The target was a putative transcriptional regulator from Clostridium perfringens.

Target sequence: MNYKVFTIDDIKEILKKASDKYKLDATQIPVDVLSFDEVHGFAGFEADYFSVKYKRKVNSIYLKPVRFVFADILFKYKFPAKFVEHIVMHEYCHYFTSNQTKRDCGHNKEFKEYCNILNIPYKAHIDLKEYTDENSKYNKEEVYKYSITCKQCGFSWNRKRIKSVSDFESYNKCPYCGRREFDIKVNY

Starting minibinder sequence: QNNGDTEVFPPMPVSEEKAKEVIREYLRQVEGAEEEDVERLTEELYEDPEFEVEPVRVRYLVKEEN

A model of the two together, with the target as the first chain:
Amino acid sequence: MNYKVFTIDDIKEILKKASDKYKLDATQIPVDVLSFDEVHGFAGFEADYFSVKYKRKVNSIYLKPVRFVFADILFKYKFPAKFVEHIVMHEYCHYFTSNQTKRDCGHNKEFKEYCNILNIPYKAHIDLKEYTDENSKYNKEEVYKYSITCKQCGFSWNRKRIKSVSDFESYNKCPYCGRREFDIKVNY
Amino acid sequence: QNNGDTEVFPPMPVSEEKAKEVIREYLRQVEGAEEEDVERLTEELYEDPEFEVEPVRVRYLVKEEN
């Protein structure tokens, strides 16, 4: 169990690693610290959209990321490292989802699917106690049976289960580039 | 505001340049328009009073479980 007082540079390092791993750069997006009361939570990702109403339909059109915000308490007290890492990765996943869908997905099913692809917790309400318990799932290393790599762009992700390996390309697209050619490695 | 995932901005005048930028993105993302048609259709939609655009800034939160 690794407890520490995080710094802004620690947050930026997590974002840099995610950017390198998942091919979507977040290192140029501002990182701001606000009071816990101003954030209304531990962290947030802010983005601009246009709401377009035409022919009685409403669409969101993603314009740009604005900033990541983090509550000041994250930098004042010790927290389990995995707790803070998951908070940062949750917000990175919002950025990833907005970038890939070009829509305001909120915490909907599409966002949940991207969380599963990036192997991060979906829940927007998190319990610190789950990270302080050495026996919790968040403190155990995950071992994934399958590692999938897109032959076109090299994007890779992991799964515990694949219904049919031989049919995988018929039912799945690369989460990053949309192509359907994969190398699938069996790890156990 | 602490009412979920969205902060609502008051409607603001949108410059012609900004409005057309939004229309181009709408045509590409929603209508799937061919790039060669985007500018012509943008001019048509810009003049269409039924095409309404409102800027929104959204904050996606992760919070403490109660």

All structures and effects described here came from a structure prediction model, and real binding may differ.

The first step, Lys63Trp, left predicted affinity about the same. In the binder's second strand, Lys63 had rested against the target's Gly41 and His125, while its backbone hydrogen-bonded to the target's Ala124 and Ile126. Tryptophan kept those bonds and traded the Gly41 contact for one with Ala124. The large ring brought no net benefit, and lysine stayed.

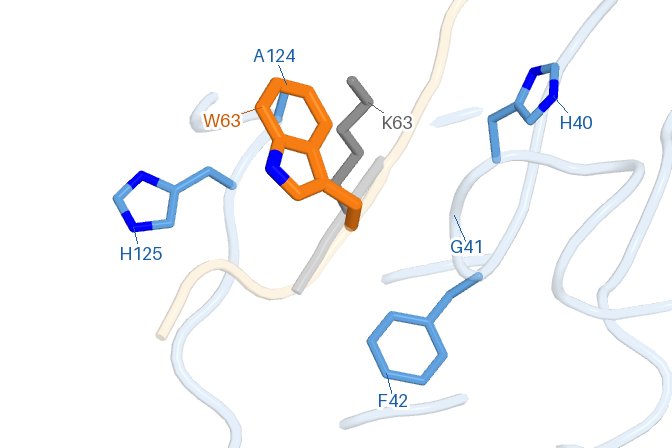
Lys63Trp near the target's Gly41, Ala124 and His125, with the old side chain gray, the new one orange and target residues blue. Throughout, dashed lines are the polar contacts of just the one model drawn; the text follows the consensus of the predictions, so the two can differ.

Glu64Asp, in the binder's C-terminal loop, also made little difference to predicted affinity. Both acids lay against the target's Phe42, so shortening the side chain preserved the contact. The edit was set aside.

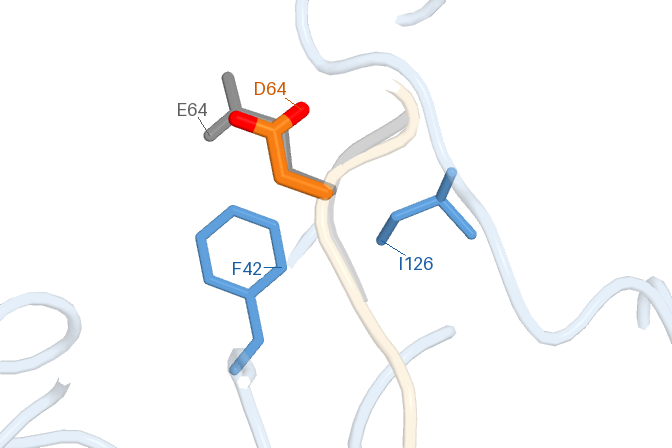
Glu64Asp with the target's Phe42 and Ile126.

With Glu65Asp, next along that loop, predicted affinity held steady. The shorter acid lost a salt bridge to the target's Lys123, but also moved clear of the target's negatively charged Asp127 and Glu130. The lost attraction and relieved repulsion may have cancelled, and glutamate remained.

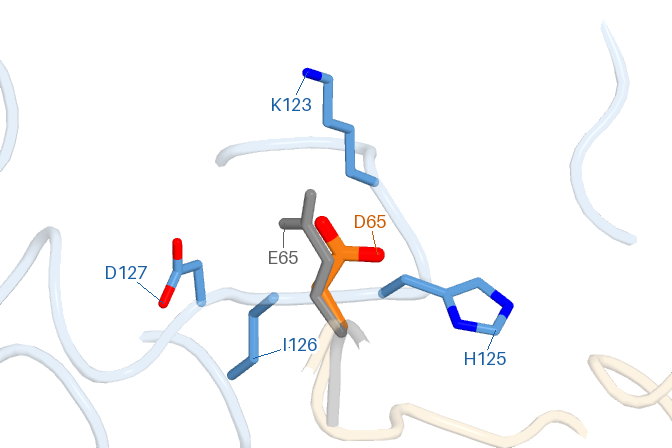
Glu65Asp beside the target's Lys123, His125, Ile126 and Asp127.

Leu61Met, in the second strand, produced no clear change in predicted affinity. Leucine had touched the target's Val39 and made a backbone hydrogen bond to its His107, whereas methionine lay against the target's His40. The exchange offered no advantage, so the starting design was still the running best.

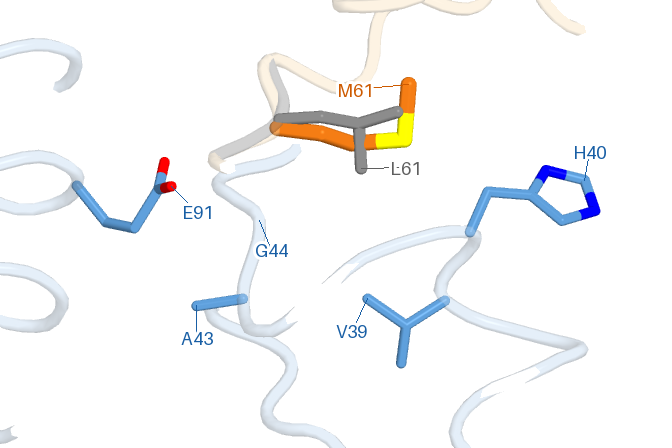
Leu61Met near the target's Val39, His40 and Glu91.

Predicted affinity increased with Glu52Ser. At the start of the binder's second strand, both residues made the same backbone hydrogen bond to the target's Lys53. Elsewhere, Tyr26 in the binder's first helix gained a contact with the target's Asn59, but the contacts at the edited position did not explain the improvement. This design became the running best.

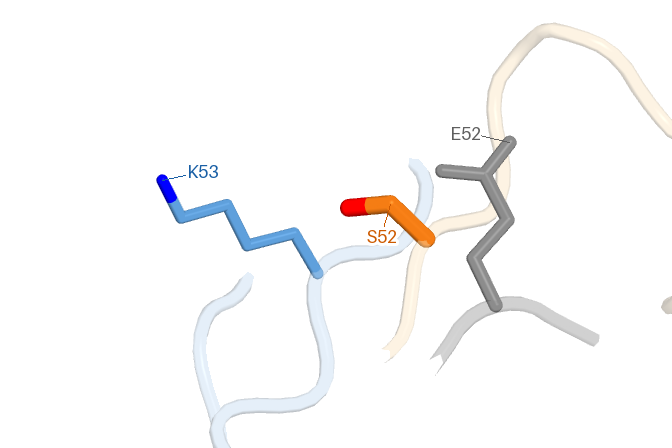
Glu52Ser alongside the target's Lys53.

The next step, Phe51Met/Lys63Leu, increased predicted affinity again. In the loop before the strand, methionine took over phenylalanine's contacts with the target's Val52 and Tyr54. Leu63 kept the backbone bonds and the His125 contact of lysine, but touched the target's Val39 in place of Gly41. The binder's Val22 and Glu50 also gained contacts with the target's Ile61 and Tyr54, respectively. Better hydrophobic packing was a plausible cause, though neither edit could be credited alone. Both were carried forward.

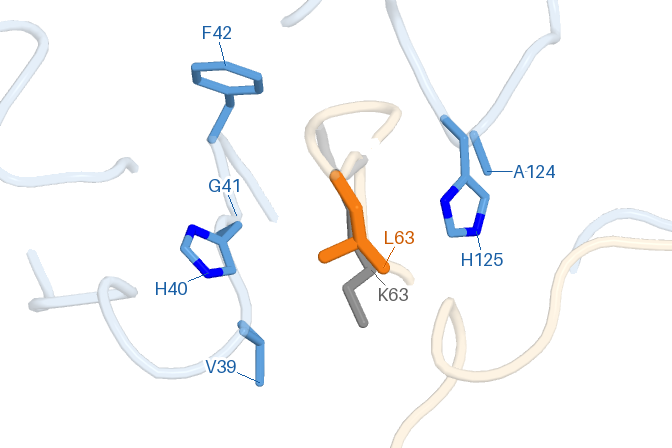
Lys63Leu with the target's Val39, Gly41, Ala124 and His125.

Glu64Arg/Glu65Gln decreased predicted affinity. In the running best, Glu64 touched the target's His40 and Phe42 and shared a backbone hydrogen bond with His40; arginine retained only the Phe42 contact. Gln65 escaped the repulsion from nearby target acids, but lost the salt bridge to the target's Lys123 and side-chain contact with its Ile126. Since Glu65Asp had given up that bridge without penalty, the other losses may have mattered more. The pair was dropped.

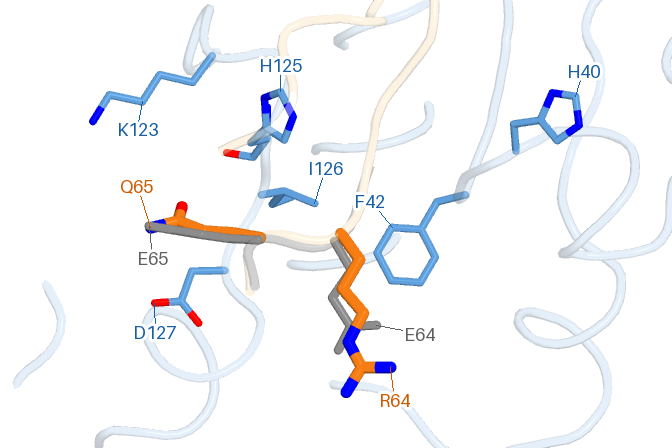
Glu64Arg/Glu65Gln among the target's His40, Phe42, Lys123, Ile126 and Asp127.

Predicted affinity decreased sharply with Glu54Asp/Arg57Leu, both in the second strand. Asp54 kept the backbone bond to the target's Ser51 but lost glutamate's contact with its Lys53. Arg57 had formed a salt bridge with the target's Asp48 and leaned on its Val66, whereas leucine only grazed the target's Ala47 and Tyr49. Farther along, the binder's Glu65 lost its salt bridge too. Removing a positive charge beside an acidic stretch of the target seemed the likeliest cause, although the edits were not separated. Neither was kept.

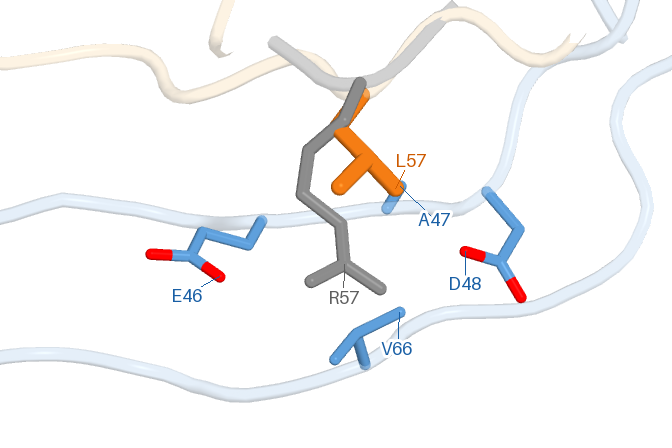
Arg57Leu near the target's Glu46, Ala47, Asp48 and Val66.

Val62Thr brought a decrease in predicted affinity. Late in the second strand, valine had nestled against the target's Ile87, His90 and Ile126. Threonine is similar in shape but replaces a methyl with a hydroxyl. It kept the backbone bonds to the target's Phe42 and Ala43 and hydrogen-bonded to its Glu91, while losing the Ile87 and His90 contacts. The binder's first helix also lost contacts, so the cost may not have been purely local. Valine stayed.

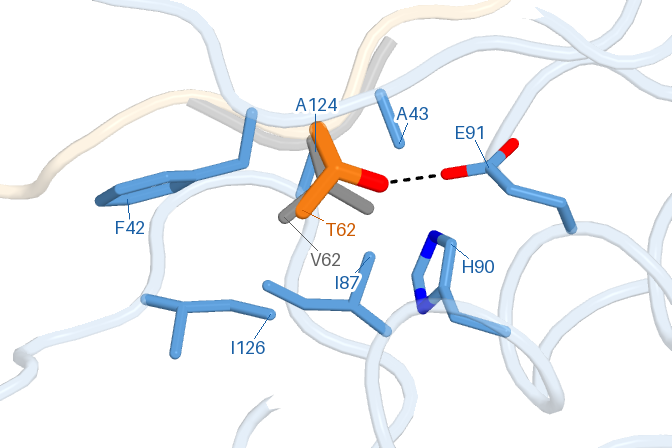
Val62Thr with the target's Ile87, His90, Glu91 and Ile126.

With Pro55Arg, predicted affinity increased. In the second strand, proline had touched only the target's Phe50. Arginine preserved that contact and added a salt bridge to the target's Asp48, already a partner of the binder's Arg57. A long side chain with a charged tip probably suited the site because it could lie along the aromatic ring and still reach the acid. This design became the running best.

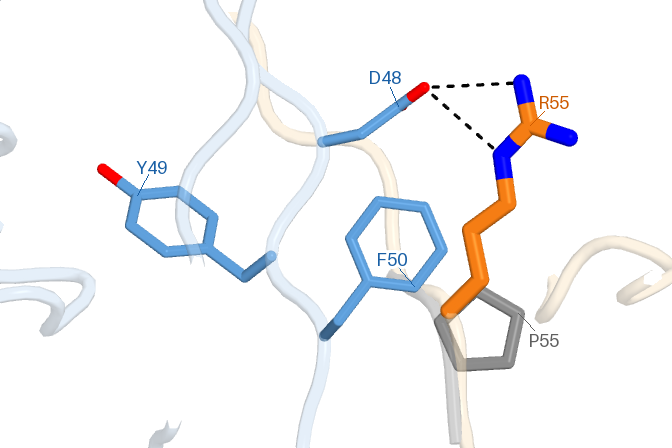
Pro55Arg beside the target's Asp48, Tyr49 and Phe50.

Glu54Thr left predicted affinity essentially unchanged. Both residues met the target only through the backbone hydrogen bond to its Ser51, which suggested that the negative charge contributed little. The edit was not adopted.

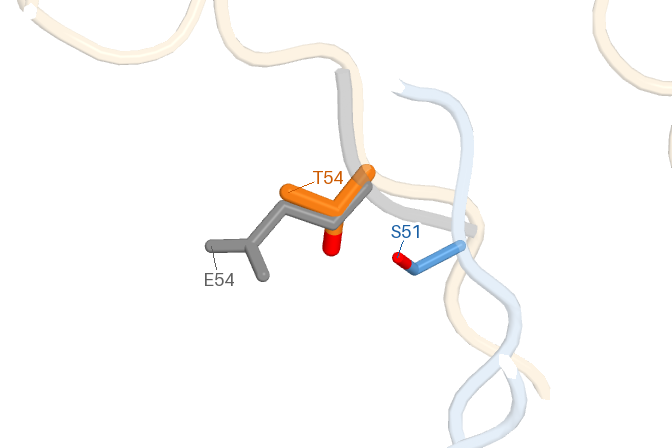
Glu54Thr alongside the target's Ser51.

Val62Thr was then made in the design carrying Arg55, and predicted affinity stayed about level. Threonine again hydrogen-bonded to the target's Glu91 and lost contact with its His90. Here valine had no Ile87 contact to give up, and the binder's Arg57 gained a salt bridge to the target's Glu46. Either difference might have softened the cost, a reminder that an edit's effect can depend on its background. Valine was retained.

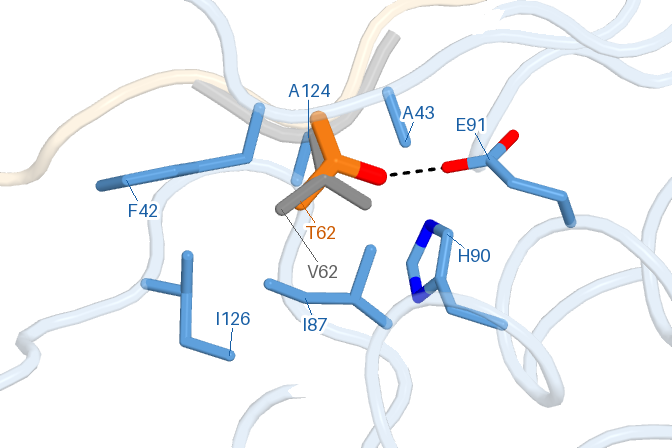
Val62Thr in the Arg55 design, near the target's Ile87, His90, Glu91 and Ile126.

Predicted affinity showed no real shift with Leu61Ile. By now the binder's Leu61 only brushed the target. Isoleucine reached the target's His40, as methionine had, while the binder's Glu64 lost its backbone bond to that histidine. The position appeared tolerant of different hydrophobic shapes, and leucine stayed.

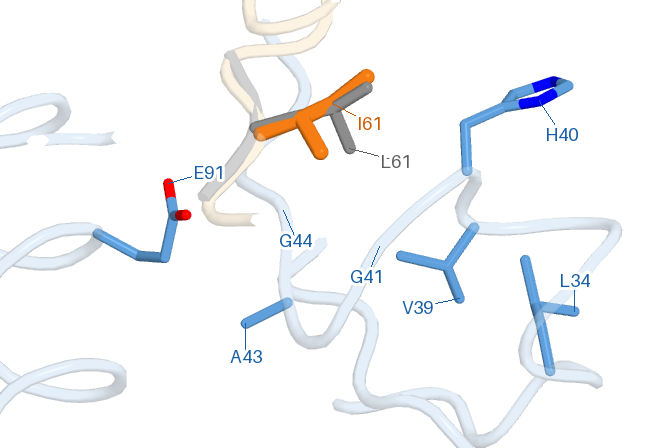
Leu61Ile among the target's Val39, His40, Ala43 and Glu91.

Asp48Ala, in the binder's loop after its second helix, had no appreciable effect on predicted affinity. Aspartate had hydrogen-bonded to the target's Tyr54, and alanine made no lasting contact. The bond was apparently dispensable, perhaps because water could replace it. The running best was unchanged.

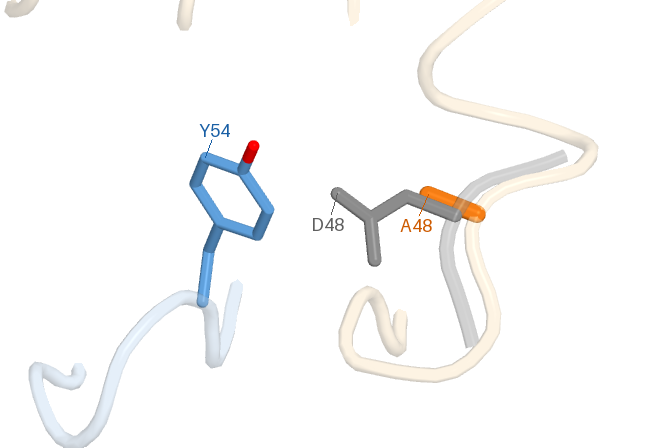
The binder's Asp48Ala with the target's Tyr54.

Glu54Leu kept predicted affinity where it was. Like glutamate and threonine, leucine made only the backbone bond to the target's Ser51, so its hydrophobic side chain found no partner. It was not carried forward.

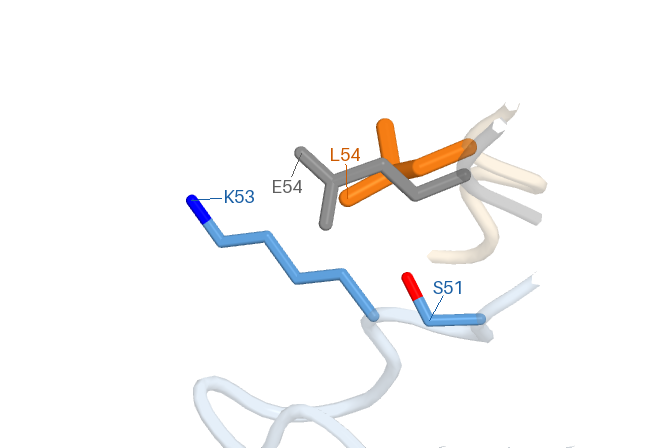
Glu54Leu near the target's Ser51 and Lys53.

The best design overall combined Phe51Met, Glu52Ser, Pro55Arg and Lys63Leu. Its predicted affinity showed a large increase over the start, and its interface was modelled with confidence.

Final minibinder sequence: QNNGDTEVFPPMPVSEEKAKEVIREYLRQVEGAEEEDVERLTEELYEDPEMSVERVRVRYLVLEEN

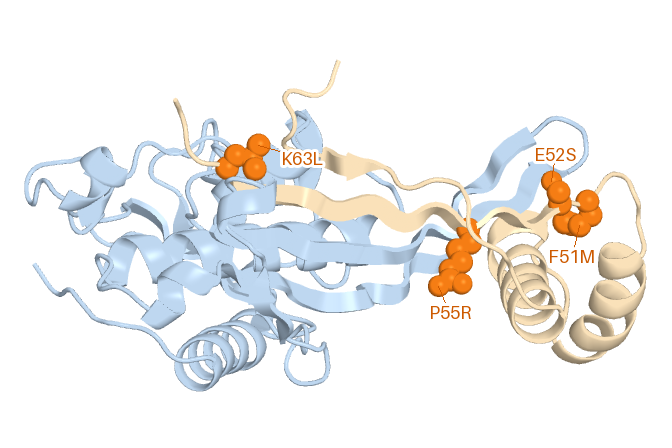
The final complex, with the target pale blue, the binder pale orange and side chains that differ from the start as orange spheres.

The predictions favored a binder built around a long strand, with positions 52 to 62 pairing through the backbone with the target from Lys53 back to Phe42, and positions 63 and 65 bonding to the target's Ala124 to Ile126 loop. Along that strand they favored arginine at 55 and probably at 57, both facing the target's Asp48. Binder Arg59 paired with the target's Glu46, and binder Tyr60 lay against the target's Phe45, Tyr49 and His94, though neither was varied.

Nonpolar side chains suited the ends of the strand: valine at 62, and methionine at 51 together with leucine at 63. Serine was preferred to glutamate at 52, for unclear reasons. The binder's first helix covered the target's Phe50, Val52 and Ile61, notably with Val22 and Tyr26, which also went untested. Binder positions 48, 54 and 61 tolerated the single edits tried, and either acid served at 64 or 65.

The predictions argued against replacing both of those acids with arginine and glutamine, and against threonine at 62, which was neutral at best. Most strongly, they disfavored Glu54Asp/Arg57Leu, where the tolerance of position 54 pointed to the lost arginine as the probable cause.